# Side-chain edits in a nanobody designed against a DUF2894 protein

The starting design is a 122-residue nanobody modelled against a DUF2894 domain-containing protein from Lysobacter pythonis, with all three CDR loops at the interface.

Target sequence: MAVDPPGPTSQLLAALRGEMVRKVERTGNPRKAGKARTVALGHDRQALRNELTEIARQADLADEGSQRMARRRMVRAMLLWEFGPELREHAEWRPMLEAITQALEGSPLHLAAFSLLIDKLRKQD

Starting design: QVQLVESGGGVVQAGGSLRLSCAASGSTSSILEMAWYRQAPGNVRRLVAAISYSGYYTNYEDSVRGRFTISRDNAENTVSLQMNSLKPEDTAIYYCNVKYFDSSSRTLRESWGQGTQVTVSS

Computed backbone of the complex, before any changes:
């Protein structure tokens, strides 16, 4: 088990992808197979982790407004990582970011995953 | 809210080429990614190639890398798959796929085409 277990980041990314792939199913993990393209860029995963860590370290855990901003920034980073930085120029960018953030926050499971992610990233060396 | 129409499939000899095309219509300004998948008889549908709407990312299944090229035309909301050096193992139904943001439901969604048959004879 030297490999990374599924953590909060993977859980949140899967939730984002699950909203997009409702009917496609089967055989092992079709989403993982469909994402082979992203893993081929290996080093991009570290860039996402670095950005999420920076966001987590800037969050004030005693301030709900700060935590809400951290979650939005994390969703932003995940979307840009998944679909590319030019997504910011998409006409629906801001409504999309708000809608996806709100959907994830509206789920107790995913809201807890954000809290766990922030905790985990703040404790890293 | 995004509809897809594929074209370009057919029968070709091993070593030949085909170009598949997929045109998107409807709420196309919300498209984030377009892709081609394929499904051989008795097998699961697998990703062949994907391209982000902006063109920033492309990705290919290992078995087609270097032989297939995905490209897009955002002005016409089409994605194409140029398939060269075709092998019998490439025989499958090829499906166009799009991922998009549906602003009315405020969710990310995907749509599939009906598929186009590619048959590579030896």

Numbering is sequential along each chain and follows no antibody scheme. In CDR1, L32 rests on target F83 and M96, E33 lies near target E82 and F83, and the S29 backbone hydrogen-bonds to target H90. In CDR2, S54 hydrogen-bonds to target E86, while Y56 and Y57 together cover target E82, G84 and P85. In CDR3, F101 lies along target E92, P95, M96 and A99, and L108 sits among nonpolar target side chains. The framework touches target V24 and T27.

All structures and binding effects described here, however plausible, are computed and not measured. Each mutant is made from, and compared with, the best design so far, called the working design.

## L108P

With L108P, the binder is predicted to hold more loosely than the starting design. The CDR3 leucine nestles among target L16, M20, M96 and I100, whereas the proline mutant cannot be placed reliably on the target. Proline has less reach, restricts the backbone and lacks an amide hydrogen, so it may disturb both the packing and the loop. L108 stays.

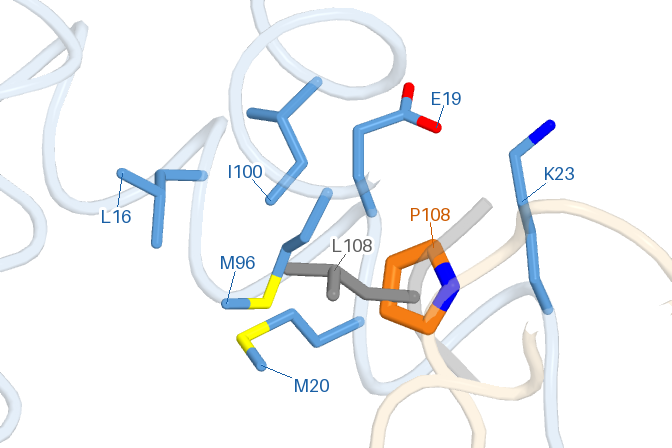
The L108P site, with the old side chain in gray, the new one in orange, and target residues including L16, M20, M96 and I100 in blue. Each close-up shows one of several predicted models, with close polar atoms joined by dashes; only those that persist from model to model count as bonds in the text.

## L32I

Predicted affinity for the L32I mutant goes up. This CDR1 position keeps its contacts with target F83 and M96 and, in a shifted pose, also reaches target L87 and H90. Isoleucine matches leucine in size but branches nearer the backbone, a shape that appears to suit this largely nonpolar patch. L32I enters the working design.

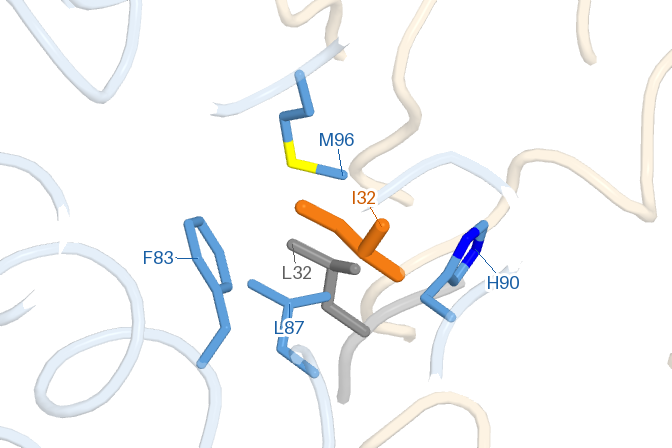
L32I among target F83, L87, H90 and M96.

## K99Q

The prediction flags K99Q as lowering affinity. In the working design, this CDR3 lysine lies against target M20 and F83. Glutamine keeps M20 and hydrogen-bonds to target R17, but leaves F83. As the pose shifts, binder E33 gains a salt bridge to R17 and binder Y57 meets target L41. These additions apparently fail to offset the changed pose or the loss of lysine's long chain against the aromatic ring. K99 is retained.

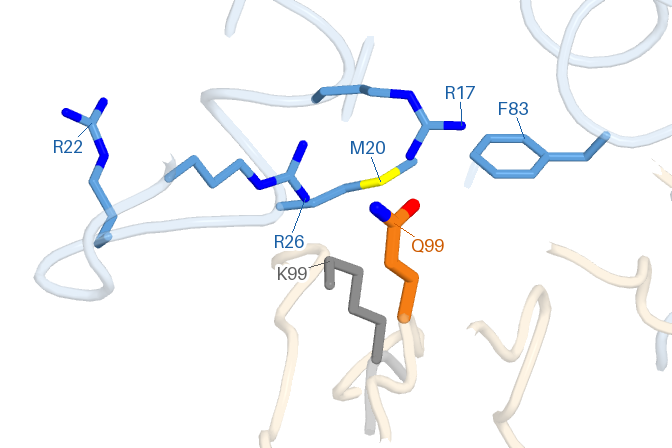
K99Q with target R17, M20, R22, R26 and F83.

## S54R

S54R is predicted to be an improvement. The CDR2 serine touches target E86 and hydrogen-bonds to it. With the pose adjusted, arginine still touches E86, bonds to it through the backbone, and extends to form a salt bridge with target E89. A long, positive side chain plausibly complements these neighbouring glutamates. The edit is carried forward alongside L32I.

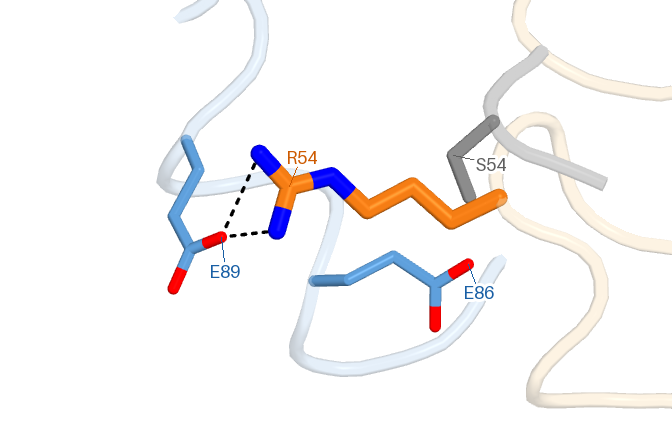
S54R beside target E86 and E89.

## R106M

The modelled complex bearing R106M is likely looser than that of the working design. The CDR3 arginine lies on target A99 and hydrogen-bonds to target Q102. Methionine keeps A99 and adds target P95, but gives up the hydrogen bond. The pose also moves, and binder S29 loses its backbone bond to target H90. The extra nonpolar contact seems a poor exchange for these polar ones, and R106 stays.

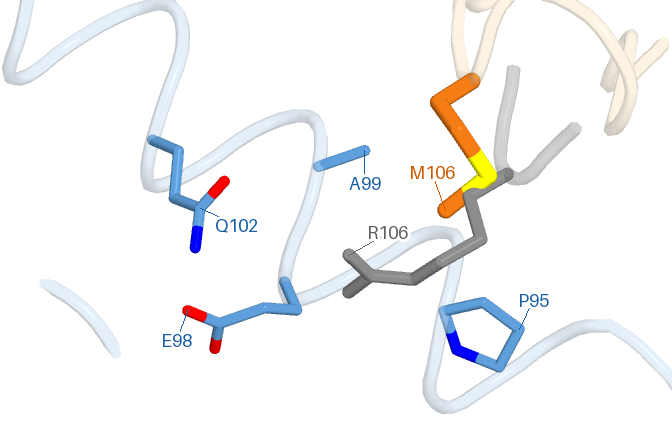
R106M next to target P95, E98, A99 and Q102.

## Y56R

The computed verdict on Y56R is improved binding. At this stage the CDR2 tyrosine simply leans on target E86. Arginine preserves that contact and adds salt bridges to target E86 and E89. In the shifted pose, binder Y57 moves from target G84 to P85 and E86, and binder Y53 loses a hydrogen bond to the E86 backbone. Charge pairing probably outweighs that loss. The working design becomes L32I+S54R+Y56R.

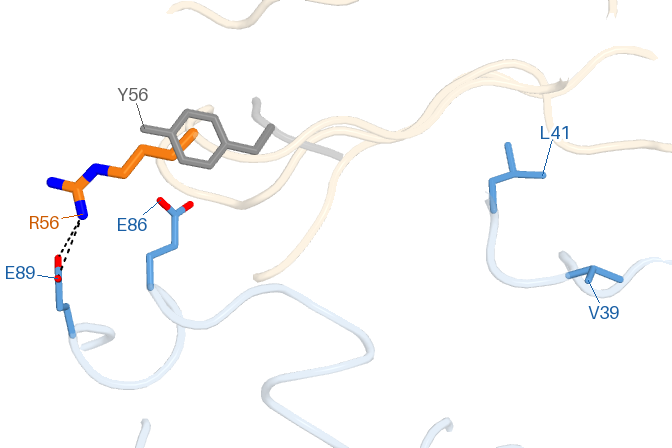
Y56R with target V39, L41, E86 and E89.

## G55I

With G55I, the binder is expected to hold far more loosely than the working design. The glycine, between the new CDR2 arginines, makes a backbone hydrogen bond to target E86. No dependable binding arrangement emerges for the mutant, so the cause is uncertain. A bulky, branched residue may crowd the target or disfavor a backbone turn that glycine adopts easily. G55 is kept.

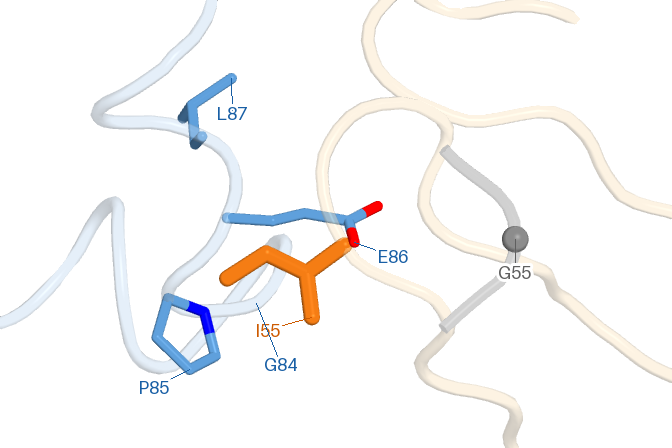
The G55I mutant laid onto the earlier design's pose, with target G84, P85, E86 and L87.

## I32L

Predicted affinity for the I32L reversion goes down. Both side chains touch target F83 and M96, but leucine trades target L87 for H90. Here, as in the forward edit, only isoleucine reaches L87, which makes that contact a likelier source of its advantage than H90. I32 remains.

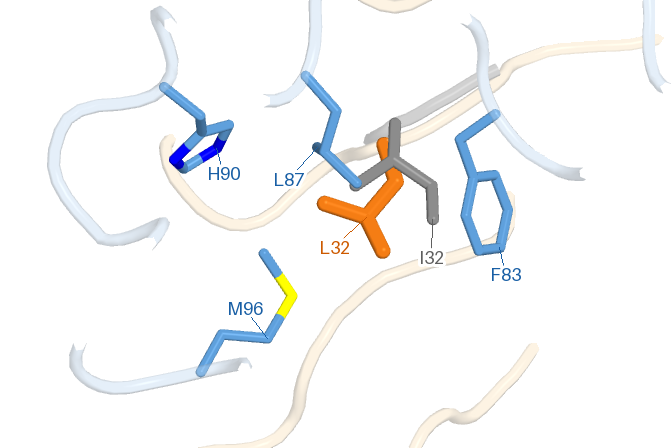
I32L among target F83, L87, H90 and M96.

## R54S

The R54S reversion is flagged for a drop in predicted affinity. Serine gives up the salt bridge to target E89 and only grazes target E86. Binder Y53 regains its bond to the E86 backbone, but binder S52 loses its packing against E86 and binder G55 its backbone bond to it. R54 thus seems to help seat the whole loop, even with R56 present, and it is retained.

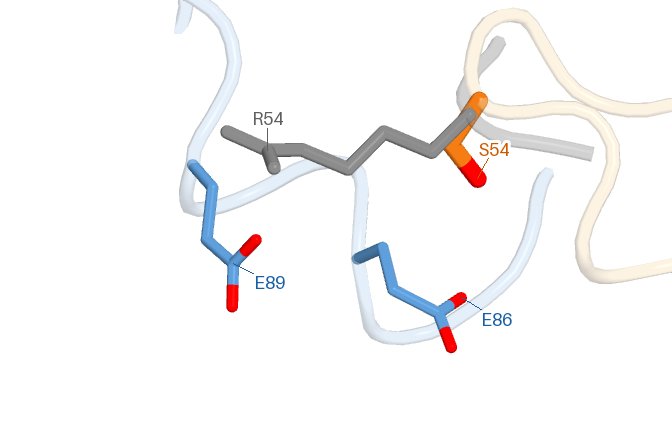
R54S beside target E86 and E89.

## S30D

S30D is predicted to be a large setback. The CDR1 serine makes only glancing contact with target H90, and the mutant yields no trustworthy pose, so the contacts do not explain the size of the effect. Repulsion from nearby target E92, or the cost of shielding a carboxylate from water, may contribute. S30 stays.

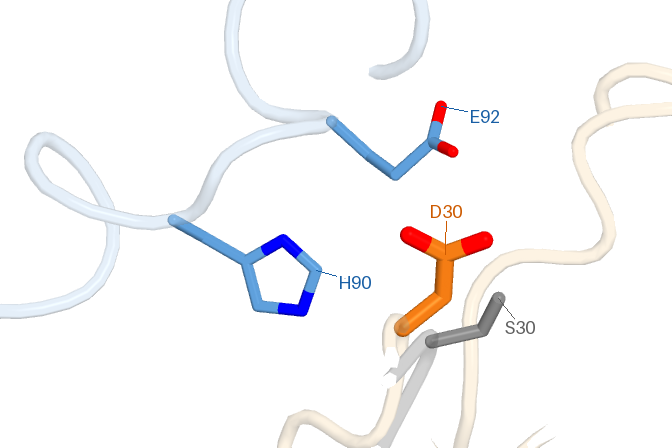
The S30D mutant laid onto the earlier design's pose, with target H90 and E92.

## E33A

The modelled complex bearing E33A is likely tighter than that of the working design. The CDR1 glutamate touches target F83 but holds its negative charge close to target E82. Alanine keeps the F83 contact and presumably relieves the repulsion. Elsewhere, binder I32 regains target H90, and framework Y37 settles against target R37 and hydrogen-bonds to its backbone. The working design becomes L32I+E33A+S54R+Y56R.

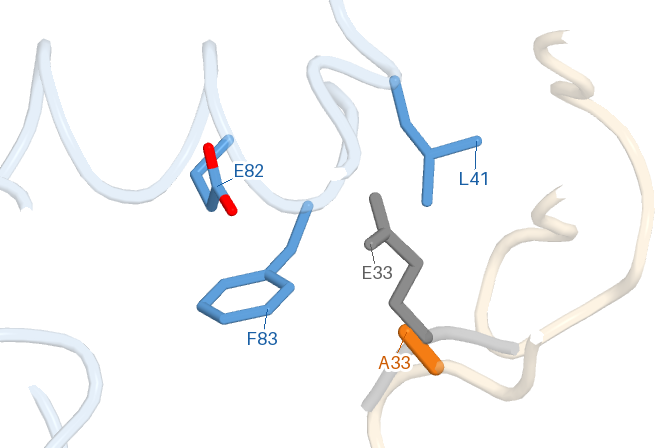
E33A with target L41, E82 and F83.

## Y53F

The computed verdict on Y53F is essentially unchanged binding. Both CDR2 residues touch target H90 and make a backbone hydrogen bond to target E86. Phenylalanine also lies against target E86, L87 and E89, while framework R46 loses target A36. The hydroxyl appears dispensable here, but removing it brings no clear gain, so Y53 is kept.

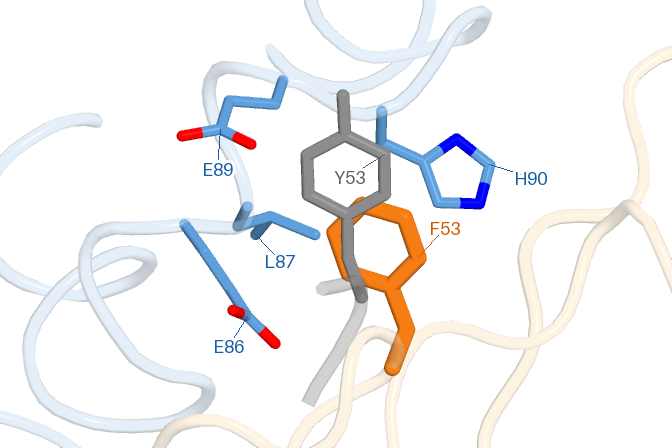
Y53F with target E86, L87, E89 and H90.

## L108I

With L108I, predicted binding is on par with the working design. Either side chain contacts target R17, F83, M96 and I100. Unlike binder position 32, this site seems indifferent to where an aliphatic side chain of this size branches. The edit is not adopted.

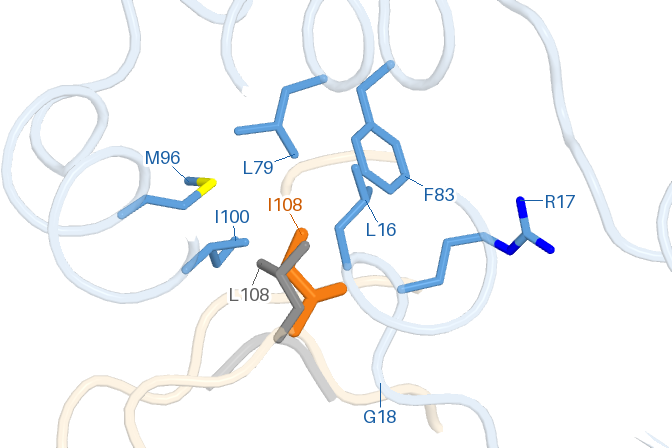
L108I among target residues including R17, F83, M96 and I100.

## S103R

Predicted affinity for the S103R mutant stays about the same. The CDR3 serine scarcely reaches target E92, whereas arginine lies against it and forms a salt bridge. That pairing may only just repay the cost of ordering a flexible side chain and stripping water from the charges. S103 remains.

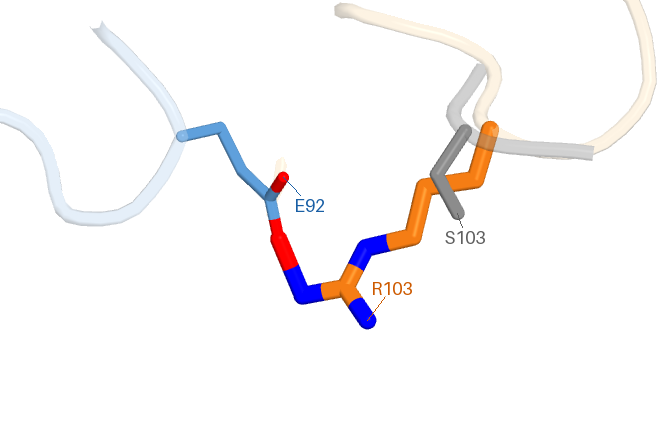
S103R beside target E92.

## S52Y

The prediction marks affinity down for S52Y. The CDR2 serine sits against target E86 and hydrogen-bonds to it, while tyrosine instead meets target L41 and F83 in a shifted pose. Binder R56 and Y57 gain contacts with target V39, and binder T58 with target T38. In CDR1, however, I31 loses its backbone bond to target H90, and I32 leaves target H90 and M96. The large ring appears to lever CDR1 away from its patch, and S52 stays.

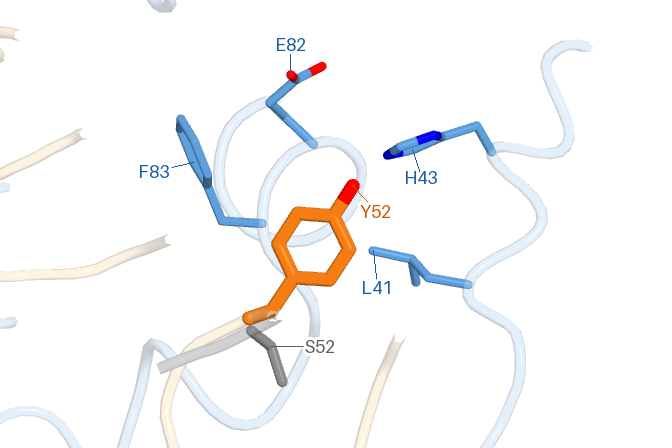
S52Y, with the old binder laid onto the new pose, near target L41, H43, E82 and F83.

## R106K

R106K is predicted to be a wash. Lysine keeps the contact with target A99 but loses the hydrogen bond to target Q102. Methionine also lacks that bond and fares worse, so the bond alone is unlikely to explain the preference here. The positive charge shared by lysine and arginine may matter more, perhaps because target E98 is nearby. R106 is retained.

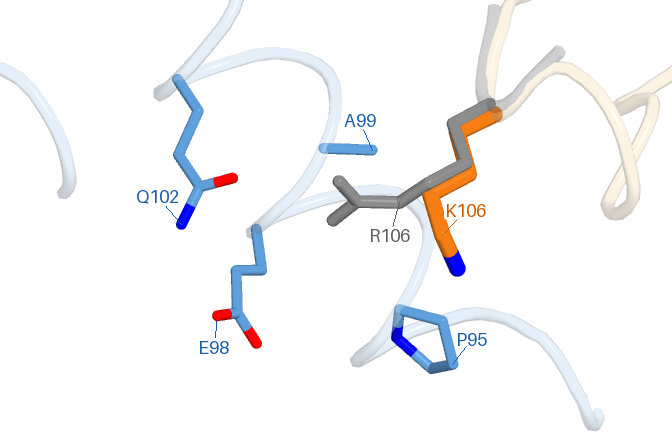
R106K next to target P95, E98, A99 and Q102.

## L32I+E33A+S54R+Y56R

The best design overall carries L32I+E33A+S54R+Y56R. It is predicted to bind far better than the starting design, and its interface is modelled with confidence.

Final design: QVQLVESGGGVVQAGGSLRLSCAASGSTSSIIAMAWYRQAPGNVRRLVAAISYRGRYTNYEDSVRGRFTISRDNAENTVSLQMNSLKPEDTAIYYCNVKYFDSSSRTLRESWGQGTQVTVSS

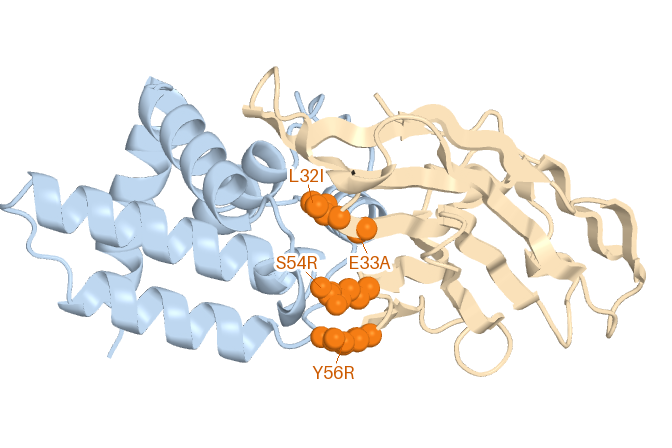
The whole final complex, with the target in pale blue, the binder in pale orange, and the side chains of L32I+E33A+S54R+Y56R as orange spheres.

## What the target wants from a binder

The predictions favor nonpolar packing over target F83, L87, M96 and I100. Binder position 32 does better with isoleucine than leucine, while position 108 accepts either. Binder K99, which also meets F83, is preferred to glutamine. Binder F101 covers the adjoining helix, and Y37, R46, L47, A50, T58 and N59 line the target stretch from A36 to H43, although no edit tests these positions.

Positive charge is favored at binder positions 54 and 56, where arginines face target E86 and E89, supported by the small S52 and G55. Position 33 does better as alanine than as an acid beside target E82. Position 53 takes tyrosine or phenylalanine, and position 106 takes arginine or lysine. An added salt bridge from position 103 brings no evident benefit.

The predictions weigh most heavily against isoleucine at binder position 55 and aspartate at 30, and also disfavor tyrosine at 52, methionine at 106 and proline at 108. Overall, they favor a binder that fits the nonpolar patch closely, meets target E86 and E89 with arginines, and keeps the tight positions of CDR2 small.